Scientist: The target is a NUDIX hydrolase, or possibly one domain of it: MKKTVCIIFENDLGKILLLLRDNKPEIPYPNQWYILGGIVEEGETYEKAIAREMLEELGLELDIGNLKRVKVYNWPEKEEVIFHQKKDIDVDGINLQEGQEIRYFSRAEIAQMDLAFHDNQIAEDFFKSIDAYFSAVGPDLDSVGKDKLEKTE

The starting design is a 93-residue minibinder: QKTKAEKKVEKVLKKLRKAAKKLKKENGGKVNLREMFEAFLKSESSEEAESEDELELFELSQELKQLLRQNRGSIEIFRLFWQFDGFLDDLDQ

Co-folded model of the target and the binder:
């Protein structure tokens, strides 16, 4: 059974980071956006795998001790472990070593996209959990204007 | 290191996991746990809970709701909530 990891980087506007895959016919899902991640190598923990992938792809060092698994998917072809961080990555400052581009997208934008693999479902599940959380806590009075705009869009 | 608030949330979530498993075992595919939990989070009264097991889930959900409200802005508590939400999806499959 193939094992994979991905990480949702969420910025302060509630957008998530995606990577545009290379436009090569020999890879799966060429020229499609996906949630950053990769295959877990033999003998590697999920935490080590996502840290290695982010270093290789973005030059970004993750603190393995702060990584938390937020969900596990058992797809027919693979097991996939999802990580999450609130992080404003300077996309223009990243020396991208794999793929064509990284960019933050809103929920509304992703709803109009055909992401690679199962990533539309992963993204929608994340945004549904956000909605459930905000329903439980109610509006944050310190950021009412921001929450109000996000809720109406 | 976990904060006192994080430990309280984890304790309630542990109880919620047990209550959810019991409901699913006793009702099989006839319940959607995520929908029930989210409805209980929105509810102000226990009138929607139709059994002892549902009432237990409702009461624990209210305890969780209070802890979430007391700890707005905690990314770690949001992640604990998200892990539980994903746990319910797994039980519903």
């Amino acid at each position: 059974m193939k094992k994979t990891v991905c990480i949702i980087f969420e910025n302060d506007l509630g957008k998530i980071l995606l990577l545009l895959r290379d436009n090569k016919p020999e890879i799966p899902y060429p020229n499609q956006w996906y949630i950053l991640g990769g295959i877990v190598e033999e003998g590697e923990t999920y935490e080590k795998a996502i840290a290695r992938e982010m270093l290789e792809e973005l030059g970004l060092e993750l603190d393995i001790g702060n990584l938390k698994r937020v969900k596990v998917y058992n797809w027919p072809e693979k097991e996939e472990v999802i990580f999450h961080q609130k992080k404003d990555i300077d996309v223009d400052g990243i020396n991208l070593q794999e793929g064509q581009e990284i960019r933050y997208f809103s929920r509304a934008e992703i709803a109009q996209m055909d992401l690679a693999f199962h990533d539309n479902q992963i993204a929608e599940d994340f945004f549904k959990s956000i909605d459930a959380y905000f329903s439980a806590v109610g509006p944050d009075l310190d950021s009412v204007g921001k929450d109000k705009l996000e809720k109406t869009e | 290191q976990k904060t006192k608030a994080e430990k309280k949330v984890e304790k309630v979530l542990k109880k919620l996991r047990k209550a959810a498993k019991k409901l699913k075992k006793e009702n099989g595919g006839k319940v959607n746990l995520r929908e029930m939990f989210e409805a209980f989070l929105k509810s102000e009264s226990s009138e929607e809970a139709e059994s002892e097991d549902e009432l237990e889930l409702f009461e624990l959900s209210q305890e969780l709701k209070q802890l979430l409200r007391q700890n707005r802005g905690s990314i770690e508590i949001f992640r604990l909530f998200w892990q539980f939400d994903g746990f319910l999806d797994d039980l519903d499959q």

How does it sit?

Colleague: All structures and binding effects here come from computation, with nothing measured. The binder's helix 4 lies across a target helix and neighboring strands, with F78, F81 and W82 against a patch that includes the target's V70, H84, F126 and Y133. Binder helices 2 and 3 and the following loop meet the target helix around A132, A136 and V137.

Scientist: What does F78->P do in helix 4?

Colleague: It is predicted to weaken binding, so the parent stays. The phenylalanine rests on the target's F126, I130 and Y133, whereas the proline candidate has no reliable docked arrangement. Proline removes the aromatic ring and lacks the backbone NH that a helix needs, and either could matter.

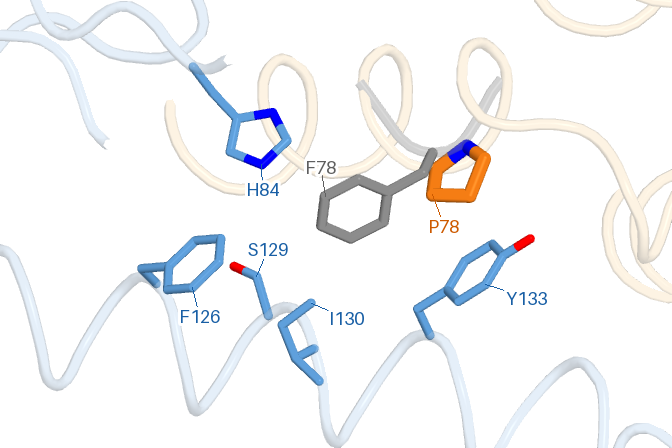
F78->P laid onto the parent's pose near target F126, I130 and Y133, with the old side chain gray, the new one orange and target residues blue. The close-ups each come from a single predicted structure, whose polar contacts are dashed; a bond that most other predictions lack is treated as absent in the text.

Scientist: And G86->S, farther along that helix?

Colleague: This candidate scores above the parent and replaces it. Glycine only grazes the target's K71, while serine packs against it. A small side chain probably fills spare room and makes the helix less flexible.

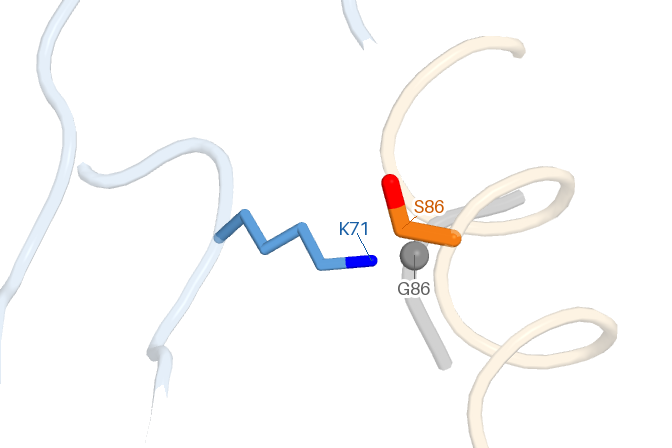
G86->S beside target K71.

Scientist: What about E76->L/F78->I?

Colleague: That is a large predicted loss, and both changes are dropped. In the parent, E76 forms a salt bridge with the target's K68, and F78 occupies its hydrophobic patch. The candidate cannot be placed with confidence. It gives up a charge pair and a flat ring together, so their effects cannot be separated.

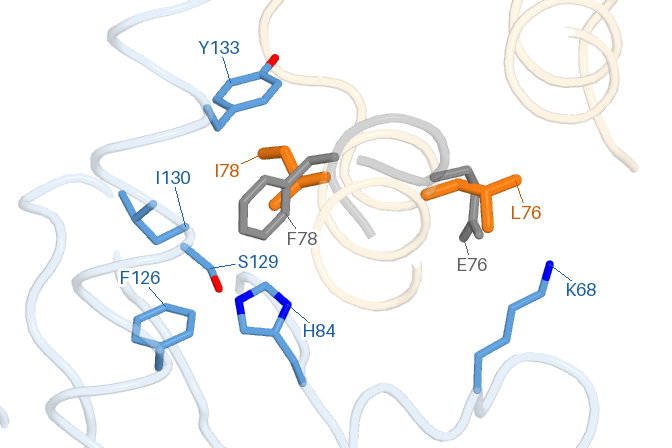
E76->L/F78->I with target K68, F126, I130 and Y133.

Scientist: How does R69->L fare in helix 3?

Colleague: It is predicted to impair binding and is not kept. Arginine lies against the target's V137 and hydrogen-bonds to the backbone of A136. Leucine retains the packing but has no side-chain donor, so the missing hydrogen bond is the likely cost.

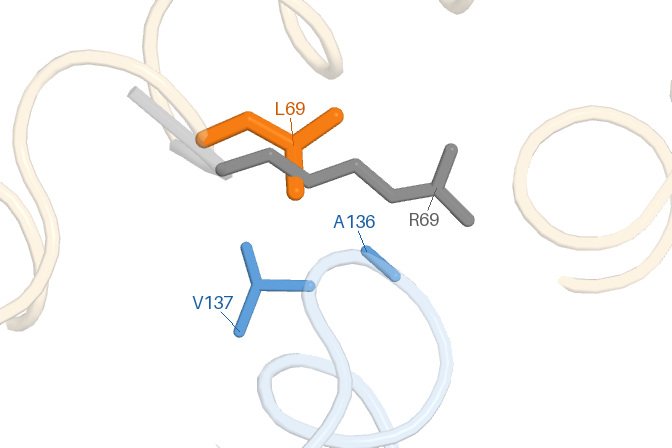
R69->L beside target A136 and V137.

Scientist: Back in helix 4, what comes of D85->M?

Colleague: A predicted gain, making this the new parent. Aspartate hydrogen-bonds to the target's S129, while methionine merely brushes S129 and A132. Elsewhere, binder R72 gains a hydrogen bond to the target's G138 backbone, G73 gains one to Y133, and F78 reaches S129. Binder R34 and E38 lose packing, and D89 no longer sits near the like-charged target D125. The benefit may come from this resettling more than from methionine's own contacts.

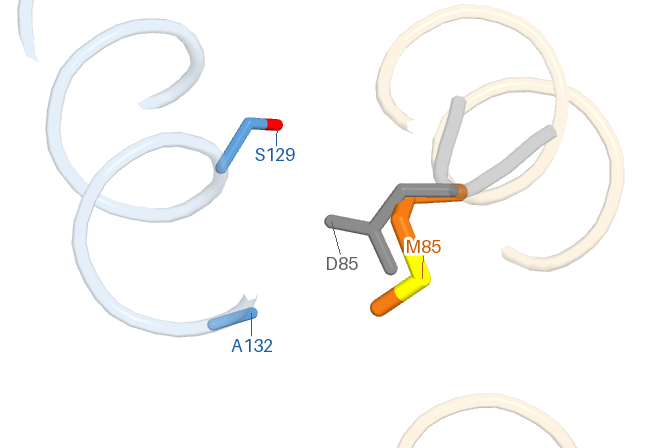
D85->M near target S129 and A132.

Scientist: Suppose we take R79->K/F81->D?

Colleague: It scores far below the parent, which stands. Binder R79 hydrogen-bonds to the target's H84, including its backbone, and F81 covers A132 and Y133. With both replaced, no dependable pose emerges. Putting a carboxylate against that largely nonpolar surface is plausibly costly, but lysine may also fail to reproduce arginine's bonds.

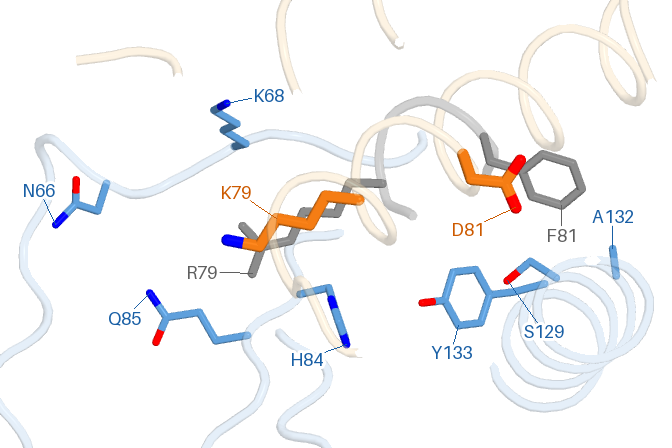
R79->K/F81->D with target H84, A132 and Y133.

Scientist: What happens with K42->R in helix 2?

Colleague: Predicted binding is essentially unchanged, so lysine stays. Both long, positive side chains only skim the target's S135, which seems to leave little to choose between them.

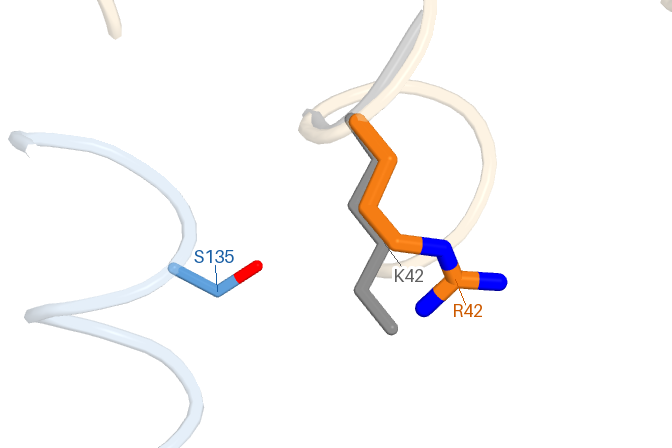
K42->R near target S135.

Scientist: And I75->R/D89->W?

Colleague: The pair is predicted to weaken binding greatly and is set aside. Isoleucine nestles against the target's H84, L149 and T152, while arginine lies against K86, another positive residue. Tryptophan at 89 makes only glancing contact with the target's K71, Q121 and D125. Binder R79 picks up packing on K68, but the contacts that R72, G73 and F78 gained earlier disappear. Either change could be responsible.

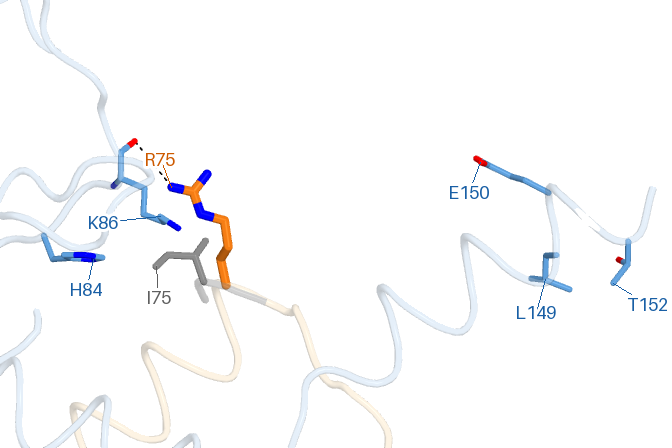
I75->R among target H84, K86, L149 and T152.

Scientist: How about R34->E/F81->D?

Colleague: This is predicted to impair binding severely, so the parent holds. Binder R34, in helix 2, has only light contact with the target's K128 and S129, while F81 sits on A132 and Y133. The candidate's placement is uncertain. Two large losses now share F81->D, which makes it the main suspect, although neither isolates it.

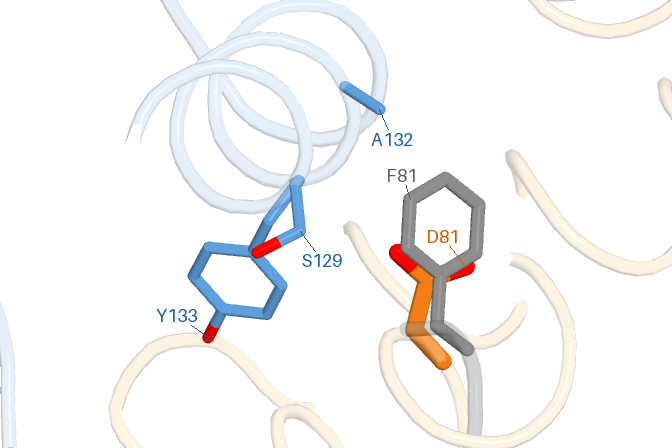
F81->D near target S129, A132 and Y133.

Scientist: What does R79->H give?

Colleague: It is predicted to strengthen binding and is carried forward. Histidine keeps the hydrogen bonds to the target's H84 and adds packing on V70. Binder S86 gains a hydrogen bond to the V70 backbone and D89 a salt bridge with K71, though W82 loses contact with I8. A compact ring that both bonds and packs appears to suit these strands.

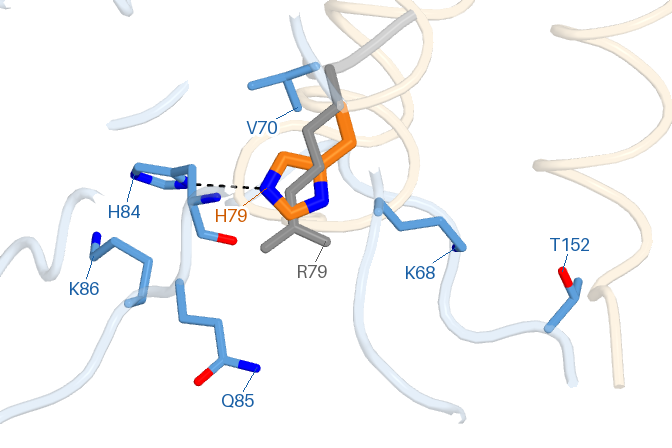
R79->H beside target V70 and H84.

Scientist: And E48->A, in a binder loop?

Colleague: It scores level with the parent and is not adopted. Neither residue has a lasting contact with the target, which fits the neutral result.

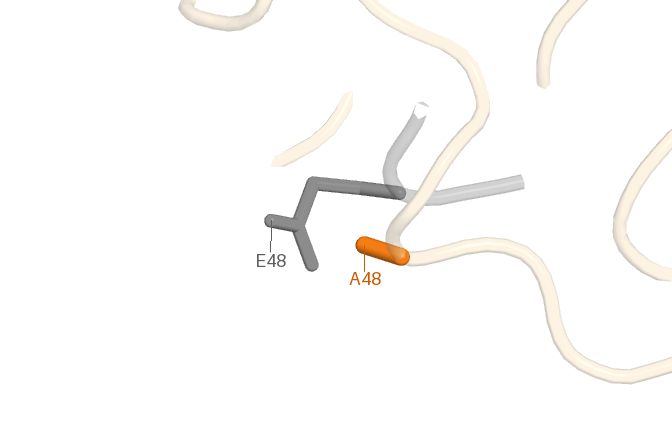
E48->A, with no target residue close enough to draw.

Scientist: What is the outcome of S74->D/W82->L?

Colleague: It scores above the parent, and both changes are kept. Loop position 74 has no steady target contact before or after. Tryptophan touches the target's V70, H84, F126 and S129, while leucine keeps only V70. Meanwhile, binder R34 hydrogen-bonds to S129, E76 forms a salt bridge with K68 and H79 packs on H84, although S86 loses its hydrogen bond. A smaller side chain may let its neighbors settle, or aspartate may stabilize the start of helix 4. The pair shares the credit.

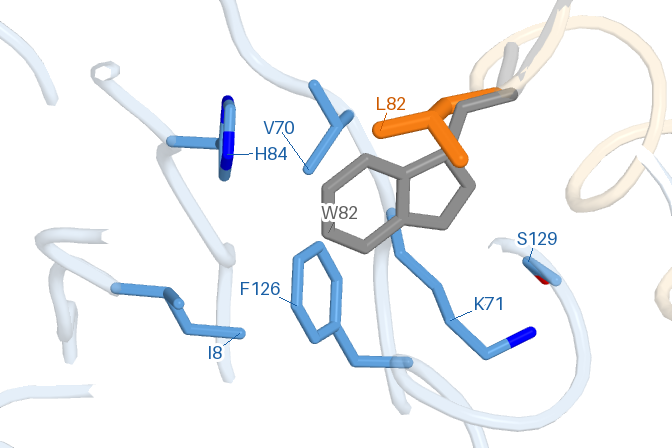
W82->L with target V70, H84, F126 and S129.

Scientist: Then what about L82->F?

Colleague: A predicted loss, so leucine remains. Phenylalanine keeps the target's V70, adds F126 and S129, and restores the hydrogen bond from binder S86. Those added contacts do not explain the result. It does suggest that leucine fits here better than an aromatic ring.

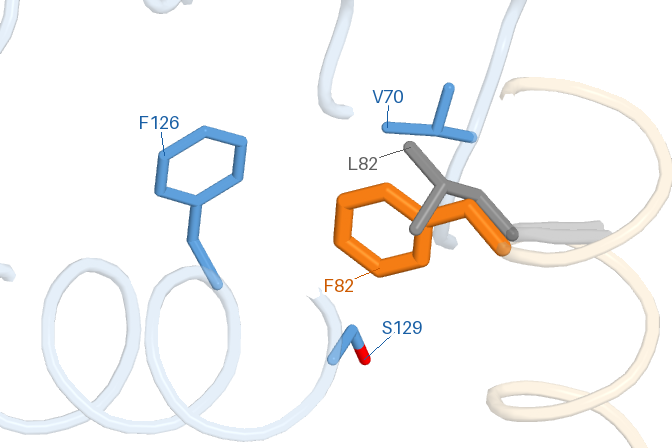
L82->F near target V70, F126 and S129.

Scientist: What does K65->W do in helix 3?

Colleague: It scores far below the parent and is discarded. Tryptophan preserves lysine's packing on the target's A136 and adds a hydrogen bond to that residue's backbone, but binder L68 loses contact with Y133. The bulky ring may nudge helix 3 out of place, though these differences hardly account for so large a drop.

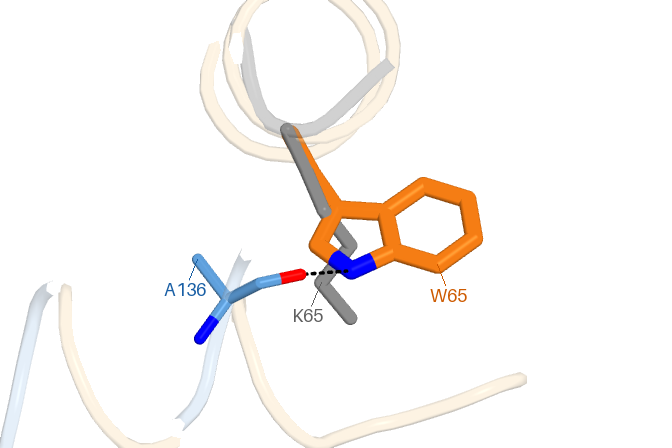
K65->W beside target A136.

Scientist: And F78->K?

Colleague: It is predicted to weaken binding, so phenylalanine stays. Lysine still touches the target's H84 and Y133 and forms a salt bridge with E10, but it loses I130. Binder L82 gains contact with S129 and I130, while G73 loses its hydrogen bond to Y133. The new charge pair apparently cannot make up for the ring's fit in this mostly hydrophobic spot.

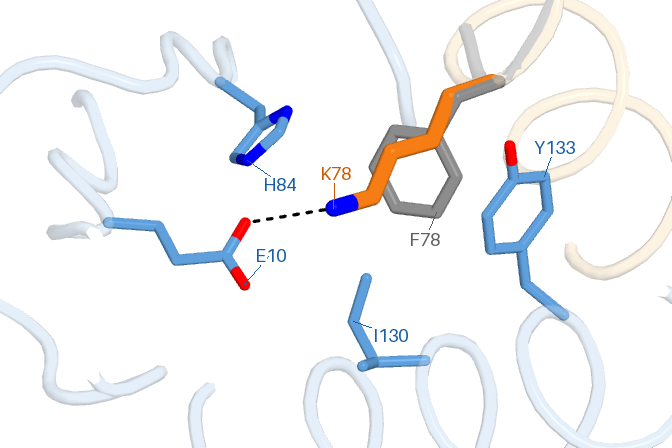
F78->K among target E10, H84, I130 and Y133.

Scientist: Which design comes out best overall?

Colleague: The one carrying S74->D/R79->H/W82->L/D85->M/G86->S. It scores far above the start and has a confidently predicted interface. Its sequence is: QKTKAEKKVEKVLKKLRKAAKKLKKENGGKVNLREMFEAFLKSESSEEAESEDELELFELSQELKQLLRQNRGDIEIFHLFLQFMSFLDDLDQ

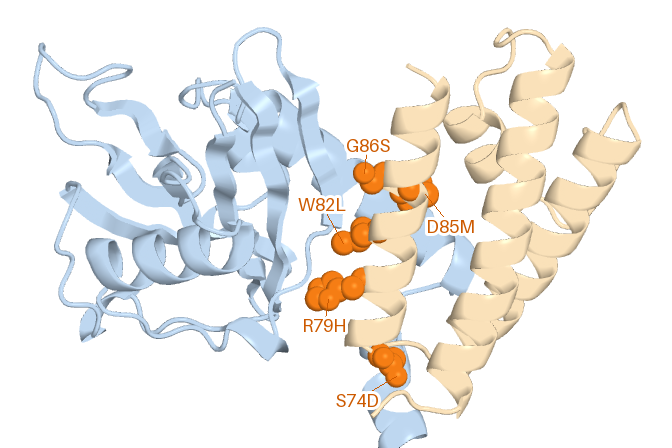
The final complex, with the target pale blue, the binder pale orange and side chains that differ from the start as orange spheres.

Scientist: So what does this target want from a binder?

Colleague: The predictions favor a helix 4 with phenylalanine at 78 against the target's I130 and Y133, and probably at 81 over A132 and Y133. Histidine at 79 supplies hydrogen bonds and packing at the target's H84 and V70. Leucine is preferred to phenylalanine at 82, methionine to aspartate at 85, and serine to glycine at 86.

Around that core, the favored design uses binder R69 and R72 to bond to the target backbone at A136 and V137, and E76 and D89 to pair with the target's K68 and K71. The swaps at binder positions 42 and 48 make little difference.

The predictions argue against proline or lysine at 78, leucine at 69 and tryptophan at 65. Aspartate at 81, arginine at 75 and tryptophan at 89 are also suspect, though each appears only in paired changes. Extra contacts alone are a poor guide to predicted binding here.